Target, a TIGR00299 family protein from unclassified Candidatus Omnitrophota: MRKKFLRDTIYVIETNIDDMSPVIYETVFEKLYSRGALEVFLTPVQMKKVRPGILLTALVPKNKLKKIAEVIFRETTSFGMRYYEAKRLKLLRKTGEKKEKLGKMRVNKGYIGKELVKISPEYNDCRKIASKKNIPLHEFLS

Starting design, an 84-residue minibinder: DDEADKELVRSLKVPNLTAKVFRLPDGRLVAVFRLTNVSMEEAKRLSREVLRRWGLKLAPGAEIQPVALPGGNALIFSVRVEEA

The predicted pose of the binder on its target:
Amino acid sequence: MRKKFLRDTIYVIETNIDDMSPVIYETVFEKLYSRGALEVFLTPVQMKKVRPGILLTALVPKNKLKKIAEVIFRETTSFGMRYYEAKRLKLLRKTGEKKEKLGKMRVNKGYIGKELVKISPEYNDCRKIASKKNIPLHEFLS
Amino acid sequence: DDEADKELVRSLKVPNLTAKVFRLPDGRLVAVFRLTNVSMEEAKRLSREVLRRWGLKLAPGAEIQPVALPGGNALIFSVRVEEA
């Protein structure tokens, strides 16, 4: 049997930021995405002398590294960053439907090769179904 | 080969919540939220409610993950979204 994942290769950019106004992070997110970042997220970290900081992480296509690095240097207080190549394994994902007692709901189906291994509901469809049936959302999700 | 500027398409600013939605040059939408003085669970709930009221849903694979910023009471995040 040949079990097959989807695969791709990306760069991960990381830089630590300590002493930057929260408002500037809004601009940083916006510019990074406009330059082709796939994902941008922050992680709280503790830096030297127990100072609180933020680890900025950007996942980027290989051909966008320089543009993303320029945004980070221009828009943040960072003087340096690190990056590394990362290989990713991914399930093949297909949209499908699943019958529930309140109606049909869109789901995401995940496959390894041809084997279905995961079904997860589309969250917005859960809200749509609950609203259509005049049922409070918390009863549907709980 | 510079990137075009983003376009602001939605904006909300109320006490304890700022939300903006931008259309990027490639047509994608990104929402940026900053919430203050709220718990992690309330930040997620309020953010989802704002998106819903704007007729937006999370893009495939996107998640709401607020992050506490040092030195304050703010939670901030960005998330890719689509028209519902």
């Amino acid at each position: 049997m040949r079990k097959k994942f989807l695969r791709d290769t990306i760069y991960v950019i990381e830089t630590n930021i300590d002493d930057m106004s929260p408002v500037i992070y809004e601009t940083v997110f916006e510019k990074l995405y406009s330059r082709g970042a796939l994902e941008v997220f922050l992680t709280p970290v503790q830096m030297k002398k127990v100072r609180p900081g933020i680890l900025l992480t950007a996942l980027v296509p290989k051909n966008k590294l320089k543009k993303i690095a320029e945004v980070i240097f221009r828009e943040t207080t960072s003087f340096g960053m690190r990056y590394y190549e990362a290989k990713r394994l991914k399930l093949l994902r297909k949209t499908g439907e699943k019958k529930e007692k309140l109606g049909k709901m869109r789901v995401n189906k995940g496959y390894i090769g041809k084997e279905l291994v995961k079904i997860s509901p589309e969250y917005n469809d859960c809200r749509k179904i609950a609203s259509k049936k005049n049922i409070p959302l918390h009863e549907f999700l709980s | 080969d510079d990137e075009a500027d983003k376009e602001l398409v939605r904006s909300l600013k109320v006490p304890n919540l700022t939300a903006k939605v931008f259309r990027l040059p490639d047509g994608r939408l990104v929402a940026v939220f900053r919430l203050t003085n709220v718990s992690m669970e309330e930040a997620k709930r309020l953010s989802r409610e704002v998106l819903r009221r704007w007729g937006l849903k999370l893009a495939p694979g996107a998640e709401i993950q607020p992050v506490a910023l040092p030195g304050g009471n703010a939670l901030i995040f960005s998330v890719r979204v689509e028209e519902a």

The site centers on a target helix carrying Y25, E26, F29, E30, Y33 and S34, with target P22 at one end and the nonpolar L42, P44, P52 and I54 on nearby strands. The binder lays a sheet across this helix. Binder V30, V32, I76 and S78 meet its aromatic rings, while binder K6 and R34 form salt bridges with target E30 and E26, respectively. A binder loop bearing V67, L69 and P70 reaches the nonpolar strand residues.

All structures are computed, and each verdict on binding is a prediction from the modeled interface, not a measurement. Each design is built on the best one so far, called the reference, and compared with it.

## Design 1: E49K and P70R

Together, E49K in the binder's helix and P70R in a loop are expected to make little difference. Position 49 has no steady contact with either charge. Binder P70 rests against target P52 and I54, whereas arginine keeps only P52 and sits near the like-charged target R51. New contacts from binder R34 and I76 to target P22 may offset this. The start remains the reference.

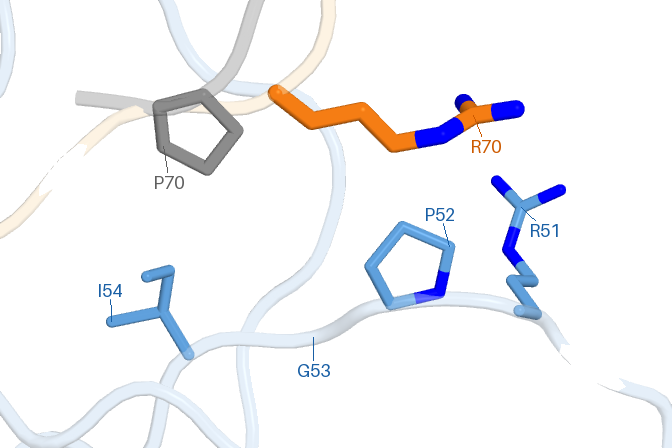
P70R beside target R51, P52 and I54, with the old side chain gray, the new one orange and target residues blue. Here and below, any dashes link polar atoms that lie close in one sampled model; the text counts only contacts that most of the models share.

## Design 2: R28Y

R28Y, on the binder's third strand, is expected to hurt and is dropped. The arginine makes a hydrogen bond to the backbone of target Y33. Tyrosine may be unable to reproduce that bond, but the variant cannot be placed reliably, so its contacts are unknown.

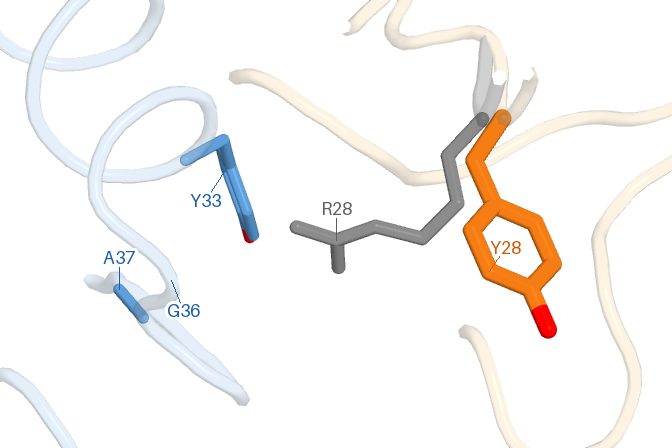
R28Y laid onto the earlier pose, near target Y33, G36 and A37.

## Design 3: L24T

On the second strand, L24T is expected to help. Leucine and the smaller threonine both lie against target Y33, but the binder shifts. Its E49 and R53 reach target I135, R53 also meets target L137, and its R80 loses a salt bridge to target E39. Threonine suits strands, and the benefit may come from that or from the new seating. This design becomes the reference.

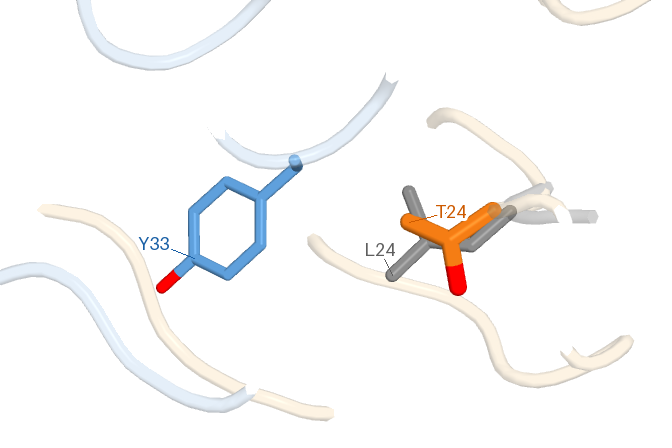
L24T at target Y33, with the old binder laid onto the new pose.

## Design 4: R53A

The helix replacement R53A is expected to be neutral. Arginine touches target I135 and L137 and hydrogen-bonds to the I135 backbone, while alanine has no steady partner. The pose moves, also separating binder E49 from target I135 and binder K57 from target E122. These peripheral contacts seem to contribute little. The reference keeps R53.

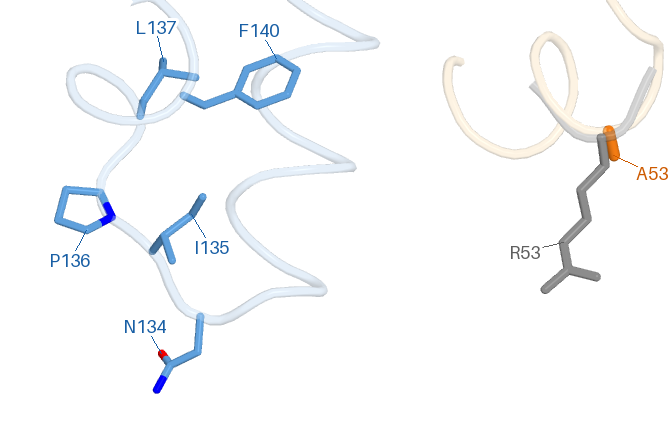
R53A near target I135, P136, L137 and F140.

## Design 5: F77P

F77P, in the fifth strand, is expected to hurt badly and is discarded. The phenylalanine only grazes target F29, so lost contact hardly explains the result, and the variant has no dependable pose. Proline lacks a backbone NH and may disrupt the strand that presents binder I76 and S78.

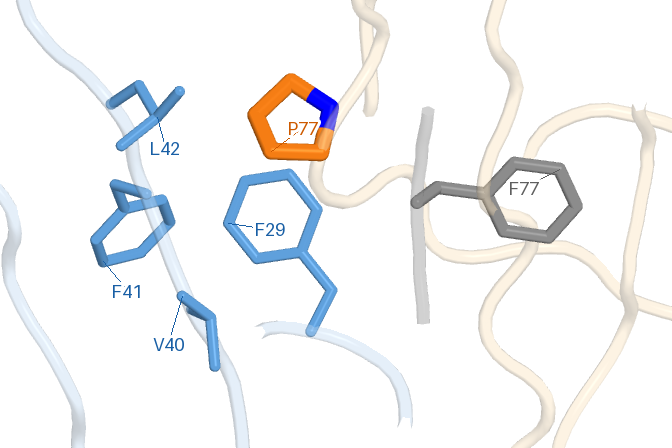
F77P near target F29, V40, F41 and L42.

## Design 6: E7Q

Removing a charge from the first strand with E7Q is expected to help. Glutamate just brushes target S34, whereas glutamine settles against it. In the shifted pose, binder K20, F22 and T24 gain contacts with target E30, Y33 and L38, respectively, while binder P25 leaves target S34 and packing against target I135 is lost. A neutral amide may be easier to accommodate near the target's acidic E30. E7Q joins the reference.

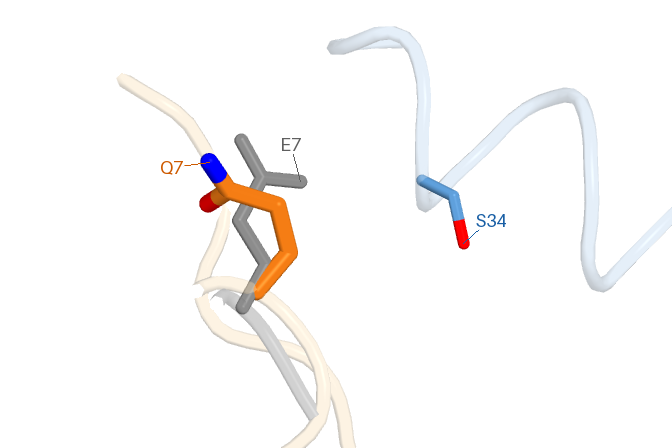
E7Q at target S34, with the old binder laid onto the new pose.

## Design 7: F22Y

F22Y adds a hydroxyl on the second strand and is expected to hurt. Either ring lies against target E30 and Y33, but with tyrosine, binder K20 no longer nestles against E30. The hydroxyl may crowd that pairing or be costly to shield from water. Phenylalanine stays.

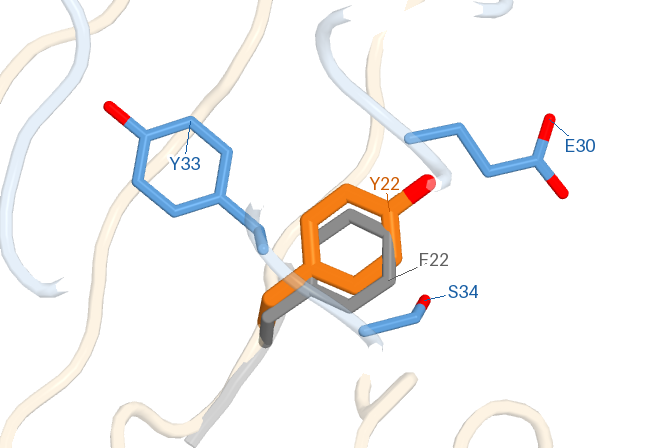
F22Y beside target E30, Y33 and S34.

## Design 8: D26L

The loop replacement D26L is expected to hurt. Aspartate sits against target L38, which leucine scarcely reaches despite being nonpolar. The binder shifts, gaining contacts with target P22 and I54 but losing those from its T24 to target L38 and its V32 to target Y33. Aspartate often stabilizes tight turns, which may be its role here. The reference is unchanged.

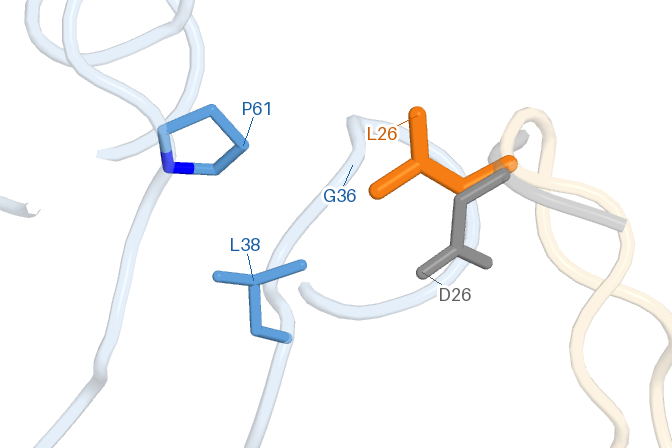
D26L near target G36, L38 and P61, with the old binder laid onto the new pose.

## Design 9: K20I

K20I, on the second strand, is expected to hurt severely. Lysine lies along target E30 and forms a salt bridge with it; the shorter, uncharged isoleucine makes only glancing contact. The pose changes too, with binder Q7 leaving target S34 and binder T24 leaving target L38. New contacts, including a hydrogen bond from binder R28 to the target L38 backbone, apparently cannot make up for the charge pair. K20 is retained.

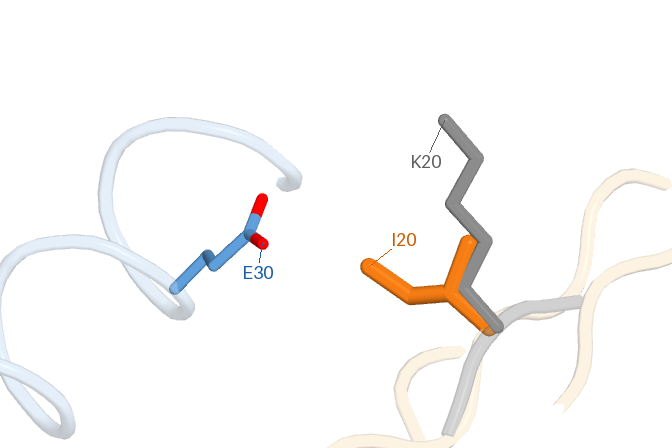
K20I at target E30, with the old binder laid onto the new pose.

## Design 10: A84V

At the binder's C-terminus, A84V is expected neither to help nor to hurt. Both side chains only skim target R106, so the added bulk finds no evident use. It is not carried forward.

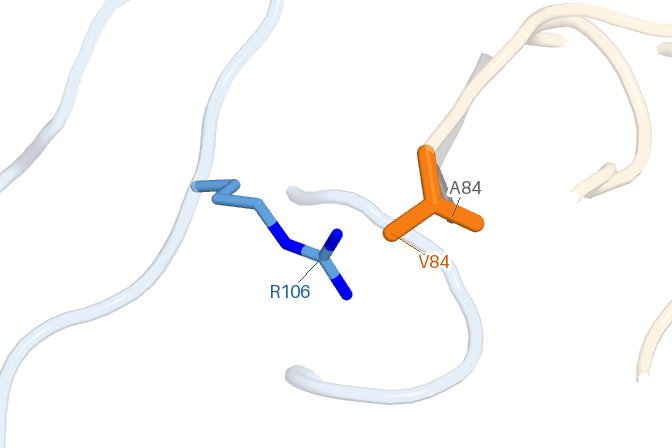
A84V near target R106.

## Design 11: K6G and R34F

Pairing K6G in the N-terminal loop with R34F on the third strand is expected to help. Binder K6 has no steady contact in the reference, while glycine forms a backbone-to-backbone hydrogen bond with target S34. Binder R34 leans on target E26, and phenylalanine extends that contact to the nonpolar target P22 and V23.

As the pose shifts, binder D5 meets target R35 and forms salt bridges with target K64 and K67. Binder Q7 loses target S34, and binder I76 loses target E26. Both a more pliable loop and better nonpolar coverage are plausible causes, and this design cannot separate them. Both replacements enter the reference.

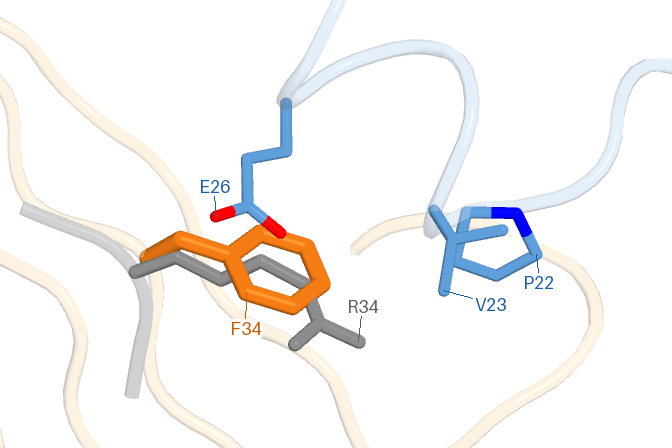
R34F beside target P22, V23 and E26.

## Design 12: A4G

A4G, also in the N-terminal loop, is expected to help and is carried forward. The alanine backbone hydrogen-bonds to target K64, which glycine hardly contacts, so the local change does not explain the gain. In the new model, the backbone of binder E3 bonds to that lysine. Glycine's flexibility may let the loop sit with less strain.

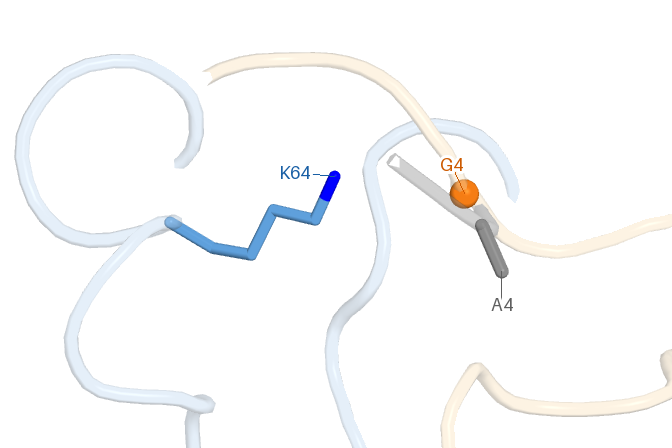
A4G near target K64.

## Design 13: P60Y

No real change is expected from the loop replacement P60Y. Tyrosine preserves proline's contacts with target R93 and N108 and adds packing and a hydrogen bond with target S120. The loss of proline's rigidity may cancel these additions. The reference keeps P60.

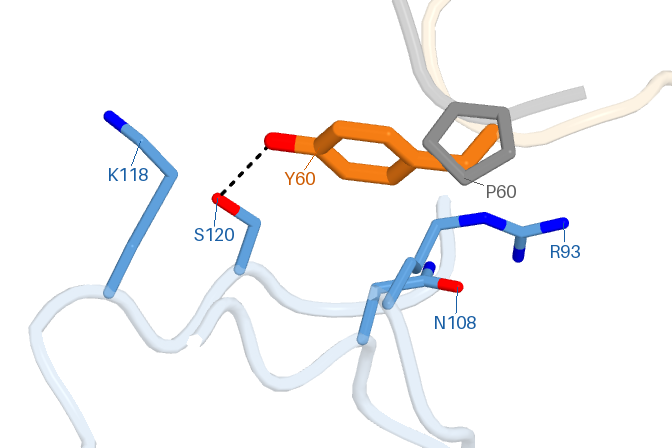
P60Y among target R93, N108, K118 and S120.

## Design 14: D5R

Reversing a charge in the N-terminal loop with D5R is expected to leave binding about the same. Aspartate touches target R35 and pairs with target K64 and K67, while arginine only brushes target S34, G36 and K64. Salt bridges on a flexible end may be worth little in competition with water. D5 stays.

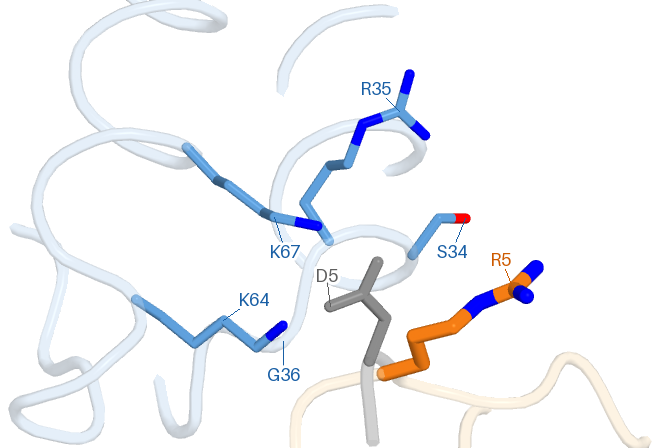
D5R near target S34, R35, K64 and K67.

## Design 15: V30I

V30I, on the third strand, is expected to have little effect and is not adopted. Both branched side chains rest on target Y33, suggesting room for the extra carbon but no need for it. Elsewhere, binder L46 gains target F140, binder R48 moves away from the like-charged target R127, and binder R80 loses its hydrogen bond to the target L38 backbone.

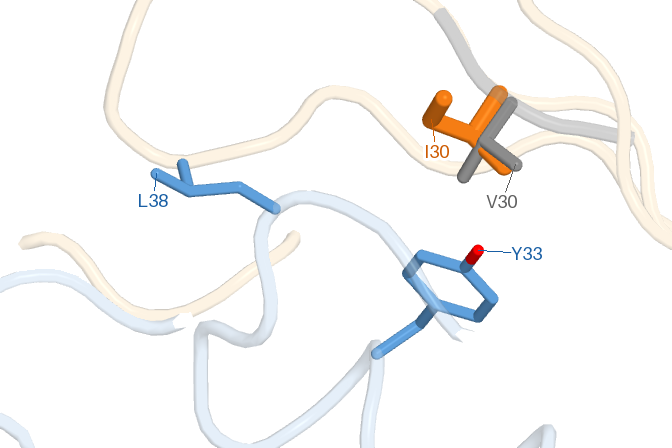
V30I beside target Y33 and L38.

## Design 16: P70M

With the loop replacement P70M, predicted binding is essentially level. Methionine keeps proline's contact with target P52 but loses target I54, as arginine does in design 1, and binder R48 draws away from target R127. Contact with I54 from this position appears dispensable. The reference keeps proline.

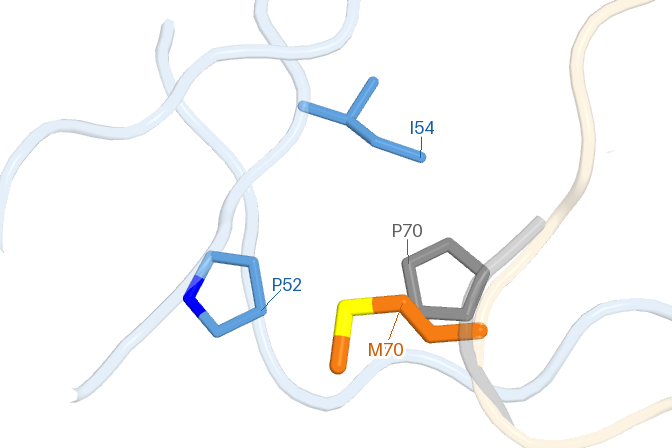
P70M beside target P52 and I54.

## Design 17: F34L

On the third strand, F34L is expected to hurt greatly. Phenylalanine spans target P22, V23 and E26, and the leucine variant yields no trustworthy pose. Since arginine also supports a pose in earlier designs, reach or a flat group may matter more here than nonpolar character alone. F34 is kept.

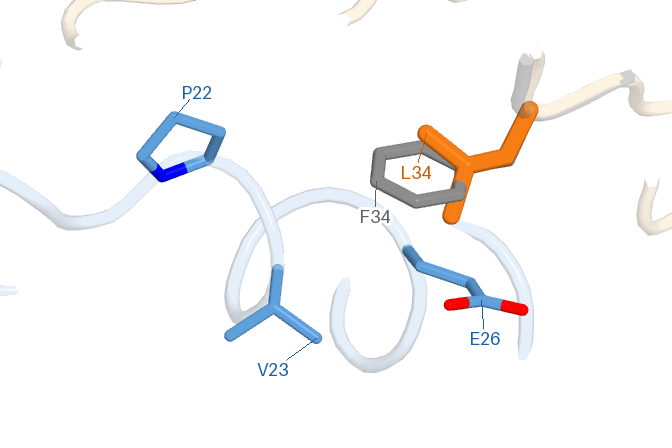
F34L laid onto the earlier pose, near target P22, V23 and E26.

## Design 18: I76R and E82R

I76R and E82R, both on the fifth strand, are together expected to hurt heavily. In the reference, binder I76 fits against target Y25 and F29, and binder E82 forms a salt bridge with target R93. The variant's placement is uncertain. Burying a charge among aromatic rings and turning an attraction into a repulsion could each be responsible. Neither replacement is kept.

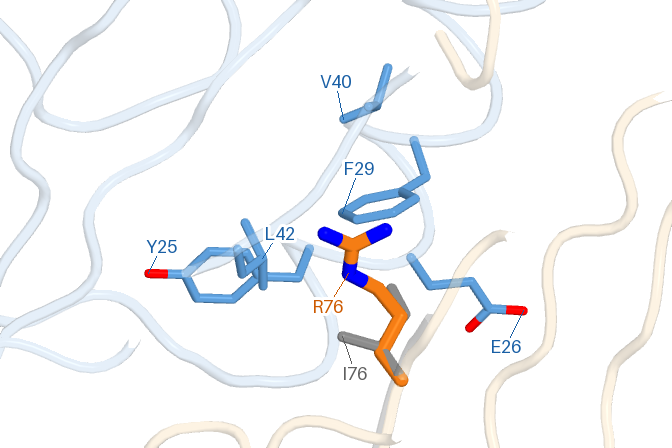
I76R laid onto the earlier pose, near target Y25, E26, F29 and L42.

## Design 19: D2W

Near the N-terminus, D2W is expected to hurt substantially and is rejected. Aspartate makes only faint contact with target K67, and the tryptophan variant has no reliable pose, so the contacts do not explain the loss. A large nonpolar ring might draw the loop into another arrangement.

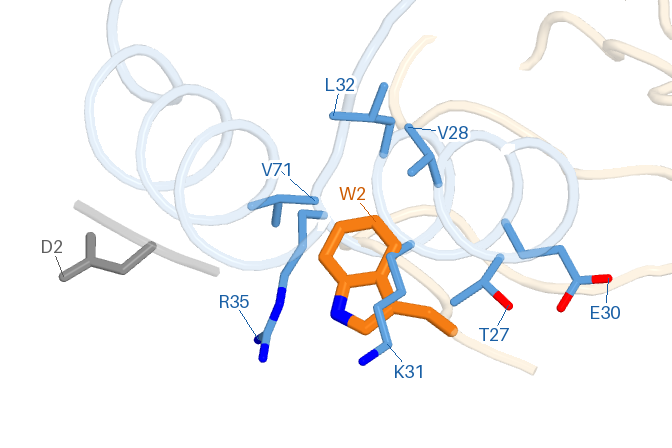
D2W laid onto the earlier pose, near target E30, K31, L32 and R35.

## The final reference

Design 12 is the best overall and is predicted to bind far better than the start. It carries A4G, K6G, E7Q, L24T and R34F.

Final sequence: DDEGDGQLVRSLKVPNLTAKVFRTPDGRLVAVFFLTNVSMEEAKRLSREVLRRWGLKLAPGAEIQPVALPGGNALIFSVRVEEA

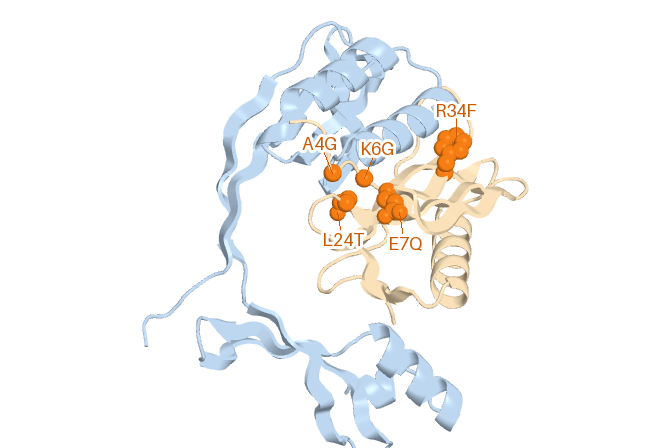
The final complex, with the target pale blue, the binder pale orange and side chains that differ from the start as orange spheres.

## What the target wants

The predictions favor an intact binder sheet covering target Y25, F29 and Y33. Binder F22, V30, V32, L69 and I76 supply nonpolar surface, and binder S78 hydrogen-bonds to target Y33 and the V40 backbone. Around this core, the models favor lysine at binder position 20 opposite target E30, threonine over leucine at 24, and phenylalanine at 34 against target P22, V23 and E26. They also favor keeping binder D26 and R28. Near the binder's N-terminus, the preferred pattern is glycine at 4, glutamine at 7 and glycine at 6, the last tested only alongside R34F.

On the binder, the predictions argue against proline in the fifth strand, a hydroxyl on F22, tryptophan at 2, leucine at 34 and the combination of arginines at 76 and 82. The replacements tried at binder positions 5, 49, 53, 60, 70 and 84 change little, so a contact gained or lost at these edges is a poor guide to predicted binding.